Student: The target is the Pasteurellaceae mobilization protein MobA: MIVKFFKKHGKGKASSCKACVDYLLNKPDDTAQILQGDPRLSQSIADSLDFNNTYTAGCLSFEESDLPEIQKREIMARFEKAMFAGLEPEQYNIAWVQHTDKGRLELNFVIPNVEMTSGKTPTTLLRQGRPPTC

The starting nanobody, numbered sequentially, is: DVQLVESGGGLVQAGGSLGLSCAASGTIFKYALMGWYRQAPGKQREMVATSANDKVIEYADSAKGRFTISRDNAKNTVYLQMNSLKPEDTAVYYCNYKAYRGGYETVDYWGQGTQVTVSS

This is the structural model for those sequences.
Amino acid sequence: MIVKFFKKHGKGKASSCKACVDYLLNKPDDTAQILQGDPRLSQSIADSLDFNNTYTAGCLSFEESDLPEIQKREIMARFEKAMFAGLEPEQYNIAWVQHTDKGRLELNFVIPNVEMTSGKTPTTLLRQGRPPTC
Amino acid sequence: DVQLVESGGGLVQAGGSLGLSCAASGTIFKYALMGWYRQAPGKQREMVATSANDKVIEYADSAKGRFTISRDNAKNTVYLQMNSLKPEDTAVYYCNYKAYRGGYETVDYWGQGTQVTVSS
């Protein structure tokens, strides 16, 4: 399993999160599947933010072509526990989209960069510049 | 929890205008999605306009250029100004609020709806 974060180009446009979500969902032959959450809702939250760095996206990339559904849920839960350490589930939003179009399992995520009670970016999401490839 | 009360519906001649209002009570998160949906006779409920914070998120193609959504976060109220109304805009208009339950889960809250009738 390799964790990758998608590179952003320093844009102030809400449309950059739209382009990311469009990419995640627009795959041929049903090779994209929403596993958890609502990517369009995550995009809408990101588009509403009062600051420029509005979202975080990336993927968990596997050598395997698939995994058991229970194991995928455990992996996503562990990722969320690490990513949102110190936050309750009501304080963050995330969506997960599975890709299988490359013949390997990819678990893609999109996160609006807001902590729901304060309206500020969670400190764990302020990291940027990781050069992910998915 | 959350209650939504629409007002401002009625009968109007084609080419006329109406302003709709939706007052929300309870715990309202300003970055959560609020909006207007409509259901015409024999049709499914469809999105008209959505807002989060004080920003427009989306308009349906049928609403662009004629309808304006706005939101007053201090009053927990969302508005829909409808101009250049057409008979095909005749529908029950519903207010919606999407509450977050955890991480990626939501609950939809709906108002009772307000009737808009546009006569030719």
């Amino acid at each position: 399993m390799i964790v990758k974060f998608f590179k952003k180009h320093g844009k102030g446009k809400a449309s950059s999160c739209k382009a990311c979500v469009d990419y995640l969902l627009n795959k041929p032959d049903d090779t994209a599947q929403i596993l958890q959450g609502d990517p369009r809702l995550s995009q809408s939250i990101a588009d509403s933010l009062d600051f420029n760095n509005t979202y975080t996206a990336g993927c968990l990339s596997f050598e395997e072509s698939d995994l058991p559904e229970i194991q995928k849920r455990e992996i996503m839960a562990r990722f969320e526990k690490a990513m949102f350490a110190g936050l309750e589930p009501e304080q963050y939003n995330i969506a997960w989209v599975q890709h299988t179009d490359k013949g390997r399992l990819e678990l893609n995520f999109v996160i609006p960069n807001v902590e729901m009670t304060s309206g500020k970016t969670p400190t764990t999401l302020l990291r940027q510049g990781r050069p992910p490839t998915c | 929890d959350v209650q939504l009360v629409e007002s401002g519906g009625g009968l109007v001649q084609a080419g006329g205008s109406l302003g709709l209002s939706c007052a929300a009570s309870g715990t309202i998160f300003k970055y959560a999605l609020m909006g207007w949906y409509r259901q015409a006779p024999g049709k499914q409920r469809e999105m008209v306009a959505t807002s989060a914070n004080d920003k427009v998120i989306e308009y349906a193609d049928s609403a662009k250029g004629r309808f304006t959504i706005s939101r007053d976060n201090a009053k927990n109220t969302v508005y829909l100004q409808m101009n250049s109304l057409k008979p095909e805009d005749t529908a029950v208009y519903y207010c919606n609020y999407k509450a977050y339950r955890g991480g990626y889960e939501t609950v939809d809250y709906w108002g009772q709806g307000t009737q808009v009738t546009v006569s030719s």

Tutor: All structures and binding effects here, however plausible, are predictions rather than measurements.

Student: The binder's L33 packs on target L41 and I57 on S44, while G103 makes backbone hydrogen bonds with P89, N93 and I94. Up, down or flat: predicted binding after L33F/I57V/G103A?

Tutor: Sharply down. No reliable pose emerges, so the responsible mutation is unclear. The starting design remains our reference.

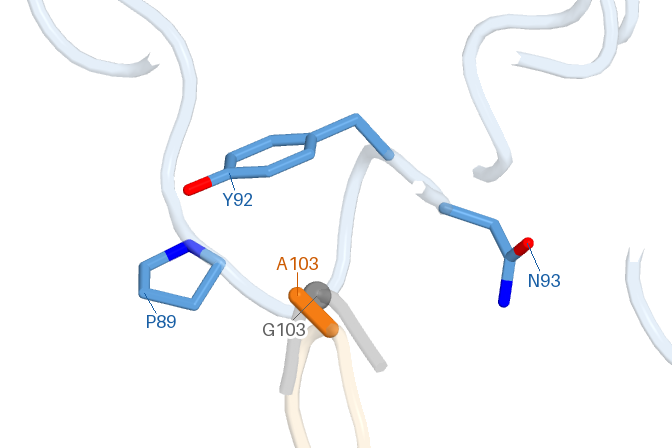
G103A near target P89, Y92 and N93, with the old side chain gray, the new orange and target residues blue. These views use one predicted model apiece and draw its polar contacts as dashes; a bond that most other predictions lack is treated as absent in the text.

Student: In the binder, Y31 packs on target L49, V114 and G119, A52 grazes S48, and T106 grazes L41. With Y31F/A52Y/T106L, should we expect improvement?

Tutor: No, expect a decline, so the reference stays. The pose is uncertain, though tyrosine may be too bulky for position 52.

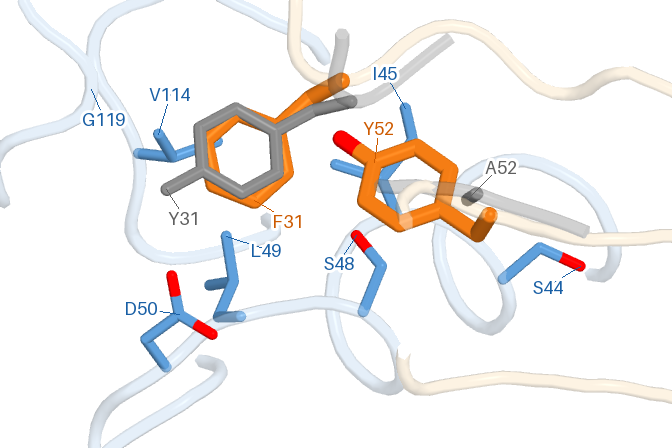
Y31F/A52Y laid onto the reference pose near target S44, S48, L49 and V114.

Student: The binder's K98 has no steady contact, and G103 bonds through its backbone. What happens to predicted affinity with K98R/G103P?

Tutor: It rises greatly, making this the reference. P103 packs on target P89 and Y92 and keeps backbone bonds to N93 and I94. In the binder, K30 and Y31 gain bonds to target D50, though Y104 loses its bond to Q36. R98 makes no steady contact, so proline is the likelier cause: its ring adds nonpolar surface and may stiffen CDR3 in a suitable shape.

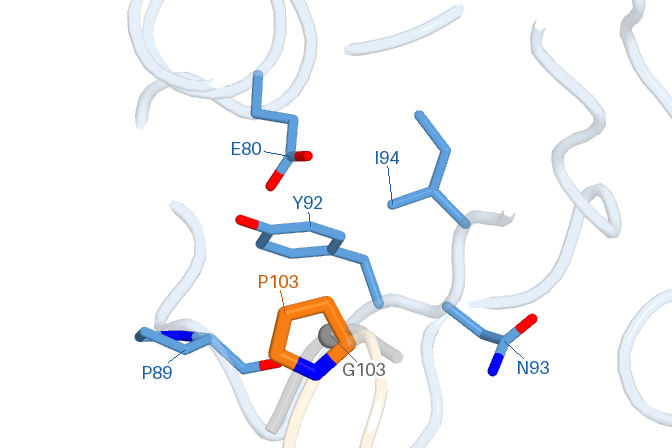
G103P near target P89, Y92, N93 and I94.

Student: In CDR2, A52 brushes target S44 and S48, and I57 packs on S44. Is A52I/I57M predicted to bind more strongly?

Tutor: No, more weakly, and the reference stands. I52 packs on S44, I45 and S48, and M57 on S44 and S48, but the binder's K30 and Y31 lose their bonds to D50. Enlarging both residues against this helix may displace CDR1.

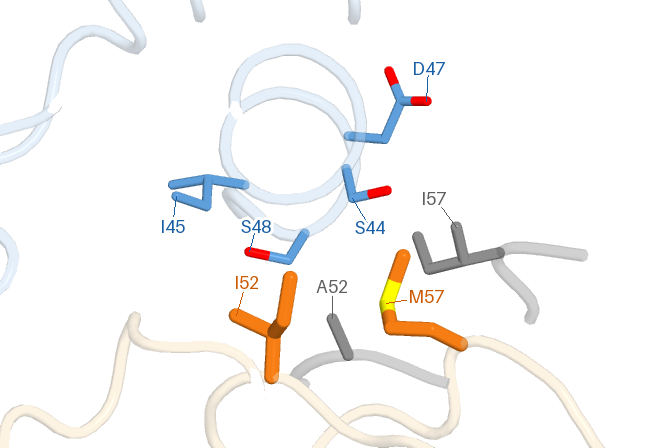
A52I/I57M near target S44, I45 and S48.

Student: The binder's V56 and D108 lack steady contacts, while I57 rests on target S44. Does V56T/I57M/D108N send predicted binding up, down or nowhere?

Tutor: Far down, with no dependable pose, so we keep the reference. Methionine at 57 is a recurring suspect, but it is not changed alone.

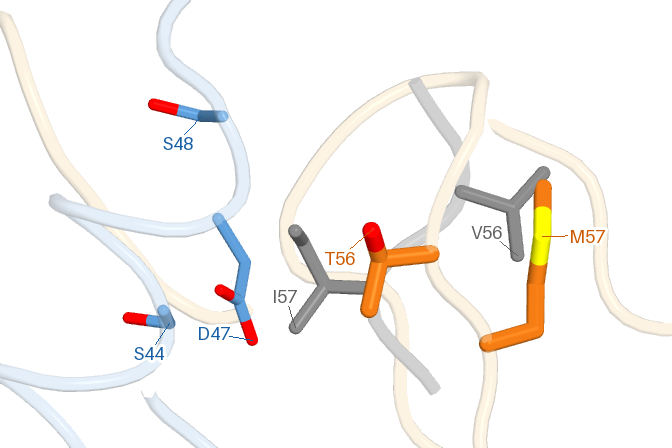
V56T/I57M near target S44, D47 and S48.

Student: Should we expect improvement from I57M/R98Y? I57 sits on target S44, and R98 has no lasting partner.

Tutor: No, expect a steep decline, an unresolved pose and no change of reference. Every design with M57 has declined, suggesting that its long, flexible side chain fits poorly here.

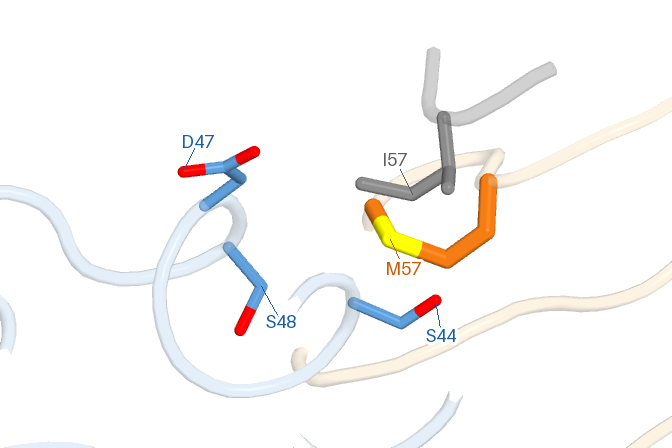
I57M near target S44, D47 and S48.

Student: The binder's F29 packs on target M116 and G119, and Y100 on L41, I45 and M116, while G102 skims P89, E90 and Y92. What does F29V/Y100L/G102Y do to predicted affinity?

Tutor: It falls, and the reference holds. V29 keeps M116 and Y102 packs on P89, but L100 only grazes its neighbors, and CDR1 loses its bonds to D50. Leucine probably cannot fill the space the tyrosine ring occupies.

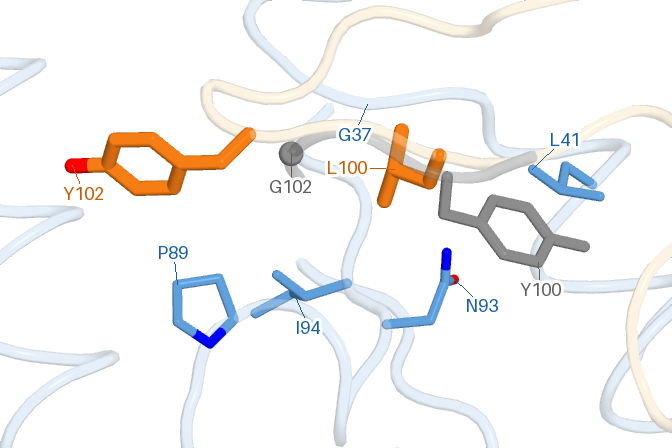
Y100L/G102Y near target L41, P89 and N93, with the old binder laid onto the new pose.

Student: The binder's A52 lightly touches target S44 and S48, while A99 and D108 have no steady contacts. Is A52I/A99G/D108N a stronger binder in the predictions?

Tutor: Yes, stronger, and it becomes the reference. The pose shifts: I52 packs on S44 and I45, G99 brushes L41, and N108 stays unengaged. The binder's Y31 gains I45 and M116, and N53 adds a bond to S48, though F29 leaves M116 and K30 loses D50. Isoleucine plausibly suits the nonpolar I45, but A52I also appears in a weaker design, so the combination gets the credit.

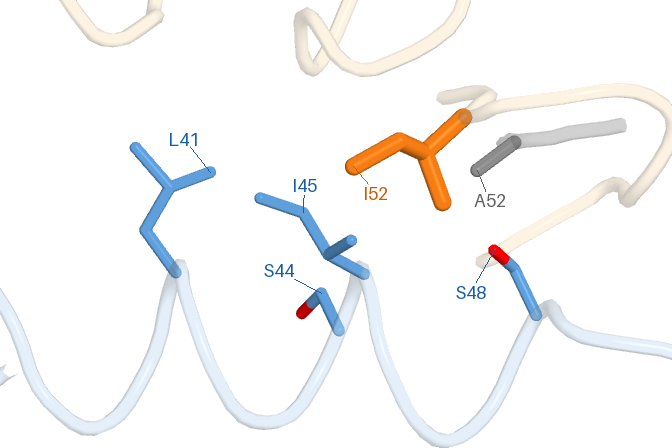
A52I near target L41, S44, I45 and S48.

Student: The binder's F29 and I57 now lack steady contacts, and R98 barely reaches target L41. Predicted binding after F29S/I57T/R98Y: up, down or flat?

Tutor: Up, giving a new reference. Y98 hydrogen-bonds to D38 and packs on L41, while S29 and T57 remain unengaged. Tyrosine seems to serve the acid with its hydroxyl and the leucine with its ring. Its poor showing beside M57 suggests that its neighbors or the pose matter.

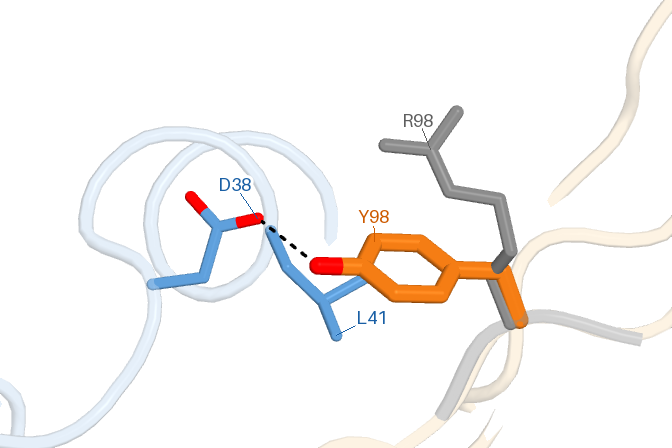
R98Y near target D38 and L41.

Student: The binder's I52 packs on target S44 and I45, Y98 engages D38 and L41, and T106 grazes that same pair. Would we expect I52Y/Y98D/T106N to help?

Tutor: No, expect a large decline, leaving the reference in place. There is no trustworthy pose, but D98 could repel D38, and Y52 could crowd the helix.

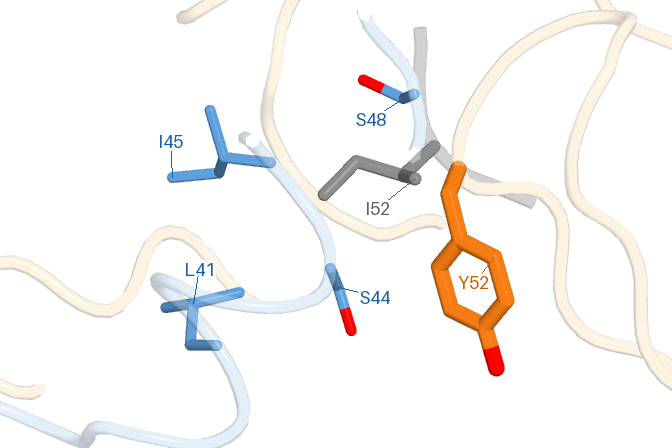
I52Y laid onto the reference pose near target S44, I45 and S48.

Student: Binder Y100 now packs on target G37, L41, I45 and N93, and hydrogen-bonds to S42, N93 and the D38 backbone. I52 rests on S44 and I45, and P103 on P89 and Y92. How does predicted affinity respond to I52F/Y100N/P103I?

Tutor: It plunges, so the reference stays. No pose is convincing, but asparagine probably cannot replace tyrosine's reach and packing, and isoleucine lacks proline's backbone constraint.

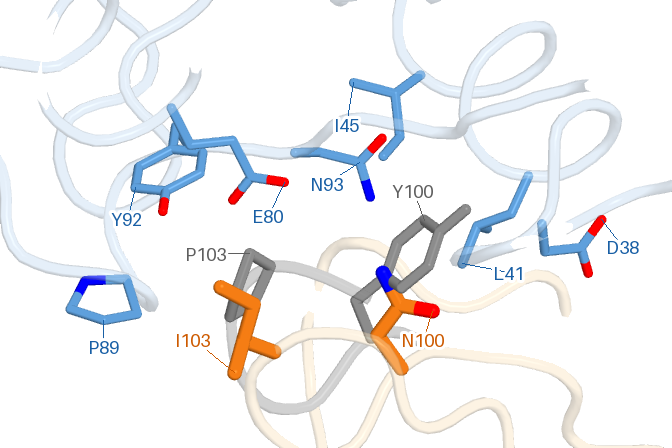
Y100N/P103I near target L41, I45, P89 and N93.

Student: The binder's Y31 packs on target I45, L49, V114, M116 and G119, and Y104 on Q36. Is Y31M/Y104M predicted to be stronger?

Tutor: No, much weaker, and we keep the reference. M104 still meets Q36, but M31 loses L49, and the binder's N53 lets go of S48. Flat rings may support this interface better than flexible chains, though either mutation could be responsible.

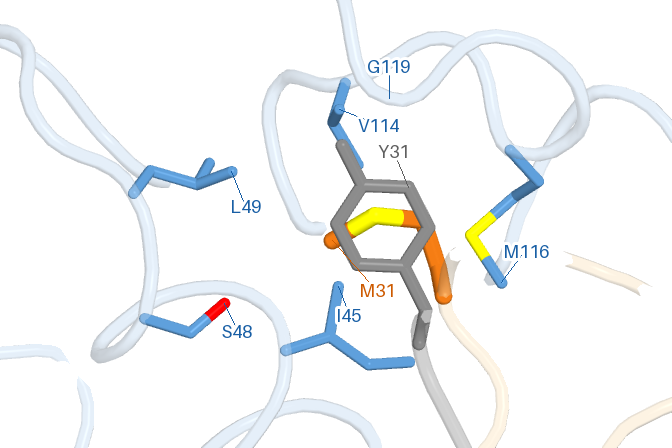
Y31M near target I45, L49, V114 and M116.

Student: In CDR3, Y98 engages target D38 and L41, T106 brushes them, and P103 contacts P89, Y92, N93 and I94. Up, down or flat for predicted binding with Y98E/P103R/T106P?

Tutor: Steeply down, so the reference is unchanged. In a shifted pose, R103 bonds to Q36, packs on A77 and forms a salt bridge with E80. E98 only grazes L41, and P106 has no steady contact. The salt bridge apparently cannot repay the lost proline and tyrosine contacts.

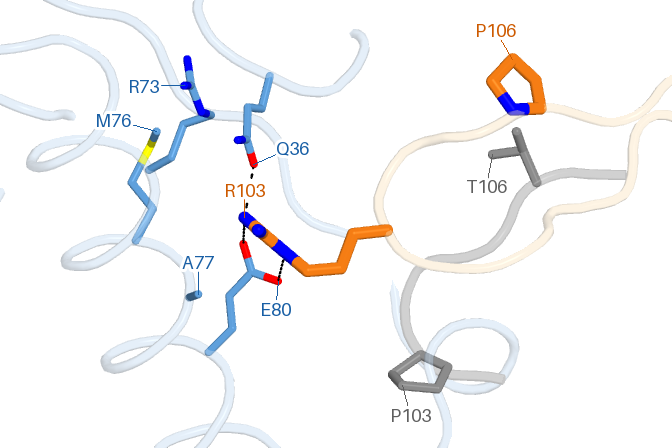
P103R/T106P near target Q36, A77 and E80, with the old binder laid onto the new pose.

Student: Binder Y31 lies on the target's patch around V114, Y100 packs and bonds around L41 and N93, and G102 skims P89. Should we expect a gain from Y31V/Y100W/G102V?

Tutor: No, expect a major decline, and the reference stands. Without a credible pose I can only infer that valine is too small at 31, or tryptophan too large at 100.

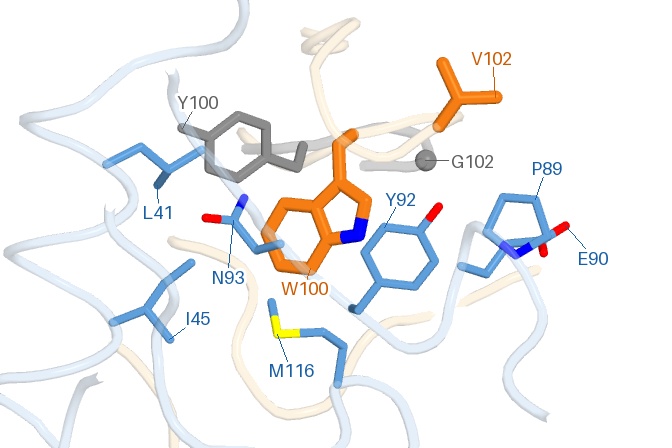
Y100W/G102V near target L41, I45, P89 and N93.

Student: From those same contacts at Y31 and G102, what happens to predicted affinity with Y31F/G102N?

Tutor: It holds about steady, and we retain the reference. F31 keeps all the tyrosine's packing partners, and N102 barely meets P89. The ring seems to matter more than the hydroxyl, so the earlier decline with Y31F may stem from its companion mutations.

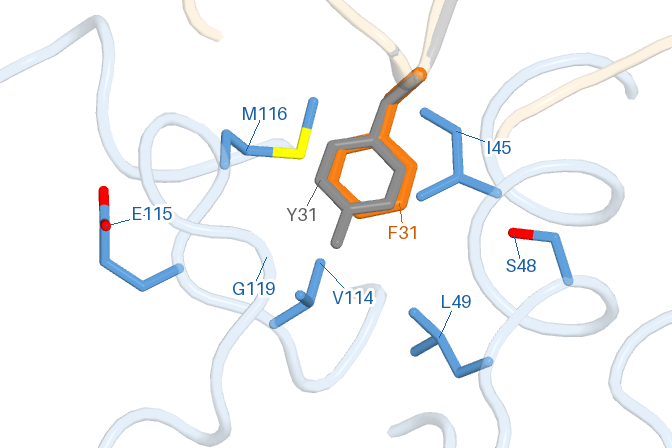
Y31F near target I45, L49, V114 and M116.

Student: Binder Y31 covers that nonpolar patch, I52 packs on target S44 and I45, and T106 grazes D38 and L41. Is Y31R/I52V/T106I expected to bind more strongly?

Tutor: No, far more weakly, so the reference holds. The binder sits differently, with R31 on E90, V52 on M116, and I106 on G37, D38 and L41. A charged arginine probably suits the patch poorly.

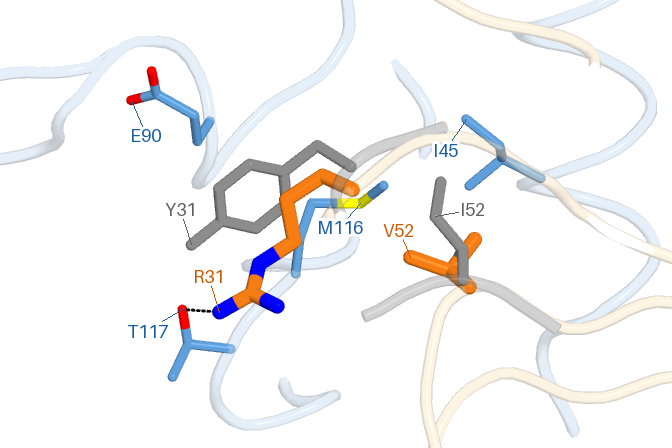
Y31R/I52V near target I45, E90 and M116, with the old binder laid onto the new pose.

Student: Binder K55 packs on target S48 and forms a salt bridge with D50, G99 brushes L41, and Y104 packs on Q36. Is predicted binding up, down or flat after K55S/G99K/Y104W?

Tutor: Far down, leaving the reference as it is. The pose is unreliable, but serine cannot form that salt bridge, and the larger K99 or W104 may not fit.

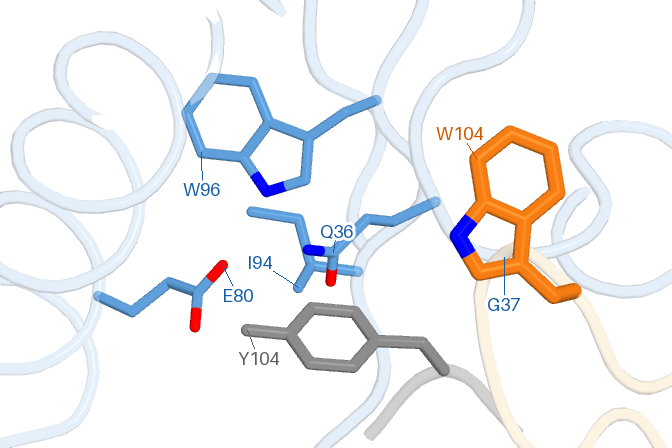
Y104W laid onto the reference pose near target Q36, G37 and I94.

Student: Binder N53 packs on and hydrogen-bonds to target S48, and Y104 rests on Q36. Should we expect N53K/Y104F to improve things?

Tutor: No, expect no meaningful change, so the reference stays. K53 keeps the bond to S48's backbone and trades the other for a salt bridge with D50. F104 retains Q36 and adds a backbone bond with G37, while the binder's Y31 loses L49. Gains and losses seem to cancel.

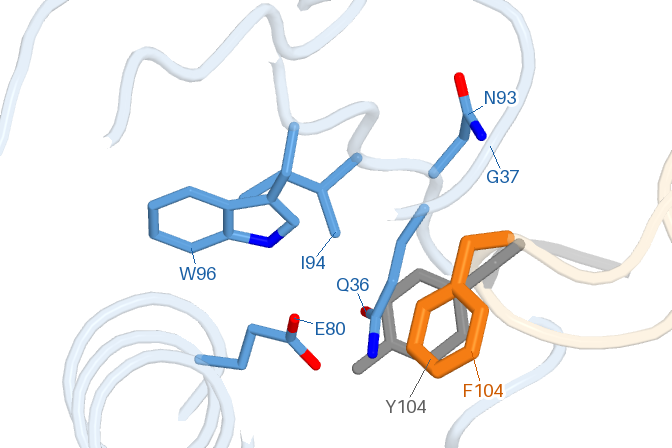
Y104F near target Q36, G37 and I94.

Student: Which design is best overall?

Tutor: The one carrying F29S/A52I/I57T/K98Y/A99G/G103P/D108N. It has a confidently modelled interface and is predicted to bind far better than the start: DVQLVESGGGLVQAGGSLGLSCAASGTISKYALMGWYRQAPGKQREMVATSINDKVTEYADSAKGRFTISRDNAKNTVYLQMNSLKPEDTAVYYCNYYGYRGPYETVNYWGQGTQVTVSS

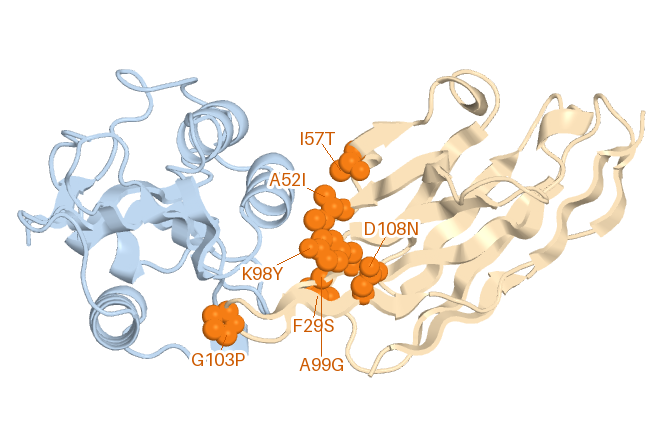
The final complex, with the target pale blue, the binder pale orange and side chains that differ from the start as orange spheres.

Student: What does this target want from a binder?

Tutor: Mutations come in groups, so individual preferences are inferences. In CDR3, the predictions favor tyrosine at 98 against target D38 and L41, tyrosine at 100 packing and bonding between the L41 helix and N93, and proline at 103 against P89 and Y92, with its backbone bonded to N93 and I94.

They also favor tyrosine or phenylalanine at binder position 31, on the patch around I45, V114 and M116, and at 104, against Q36. In CDR2, they favor isoleucine at 52 against S44 and I45, asparagine or lysine at 53 bonding to S48, and lysine at 55 facing D50.

They disfavor designs with aromatics at 52, methionine at 57, acids at 98, nonaromatic residues at 31, or replacements for Y100 and P103.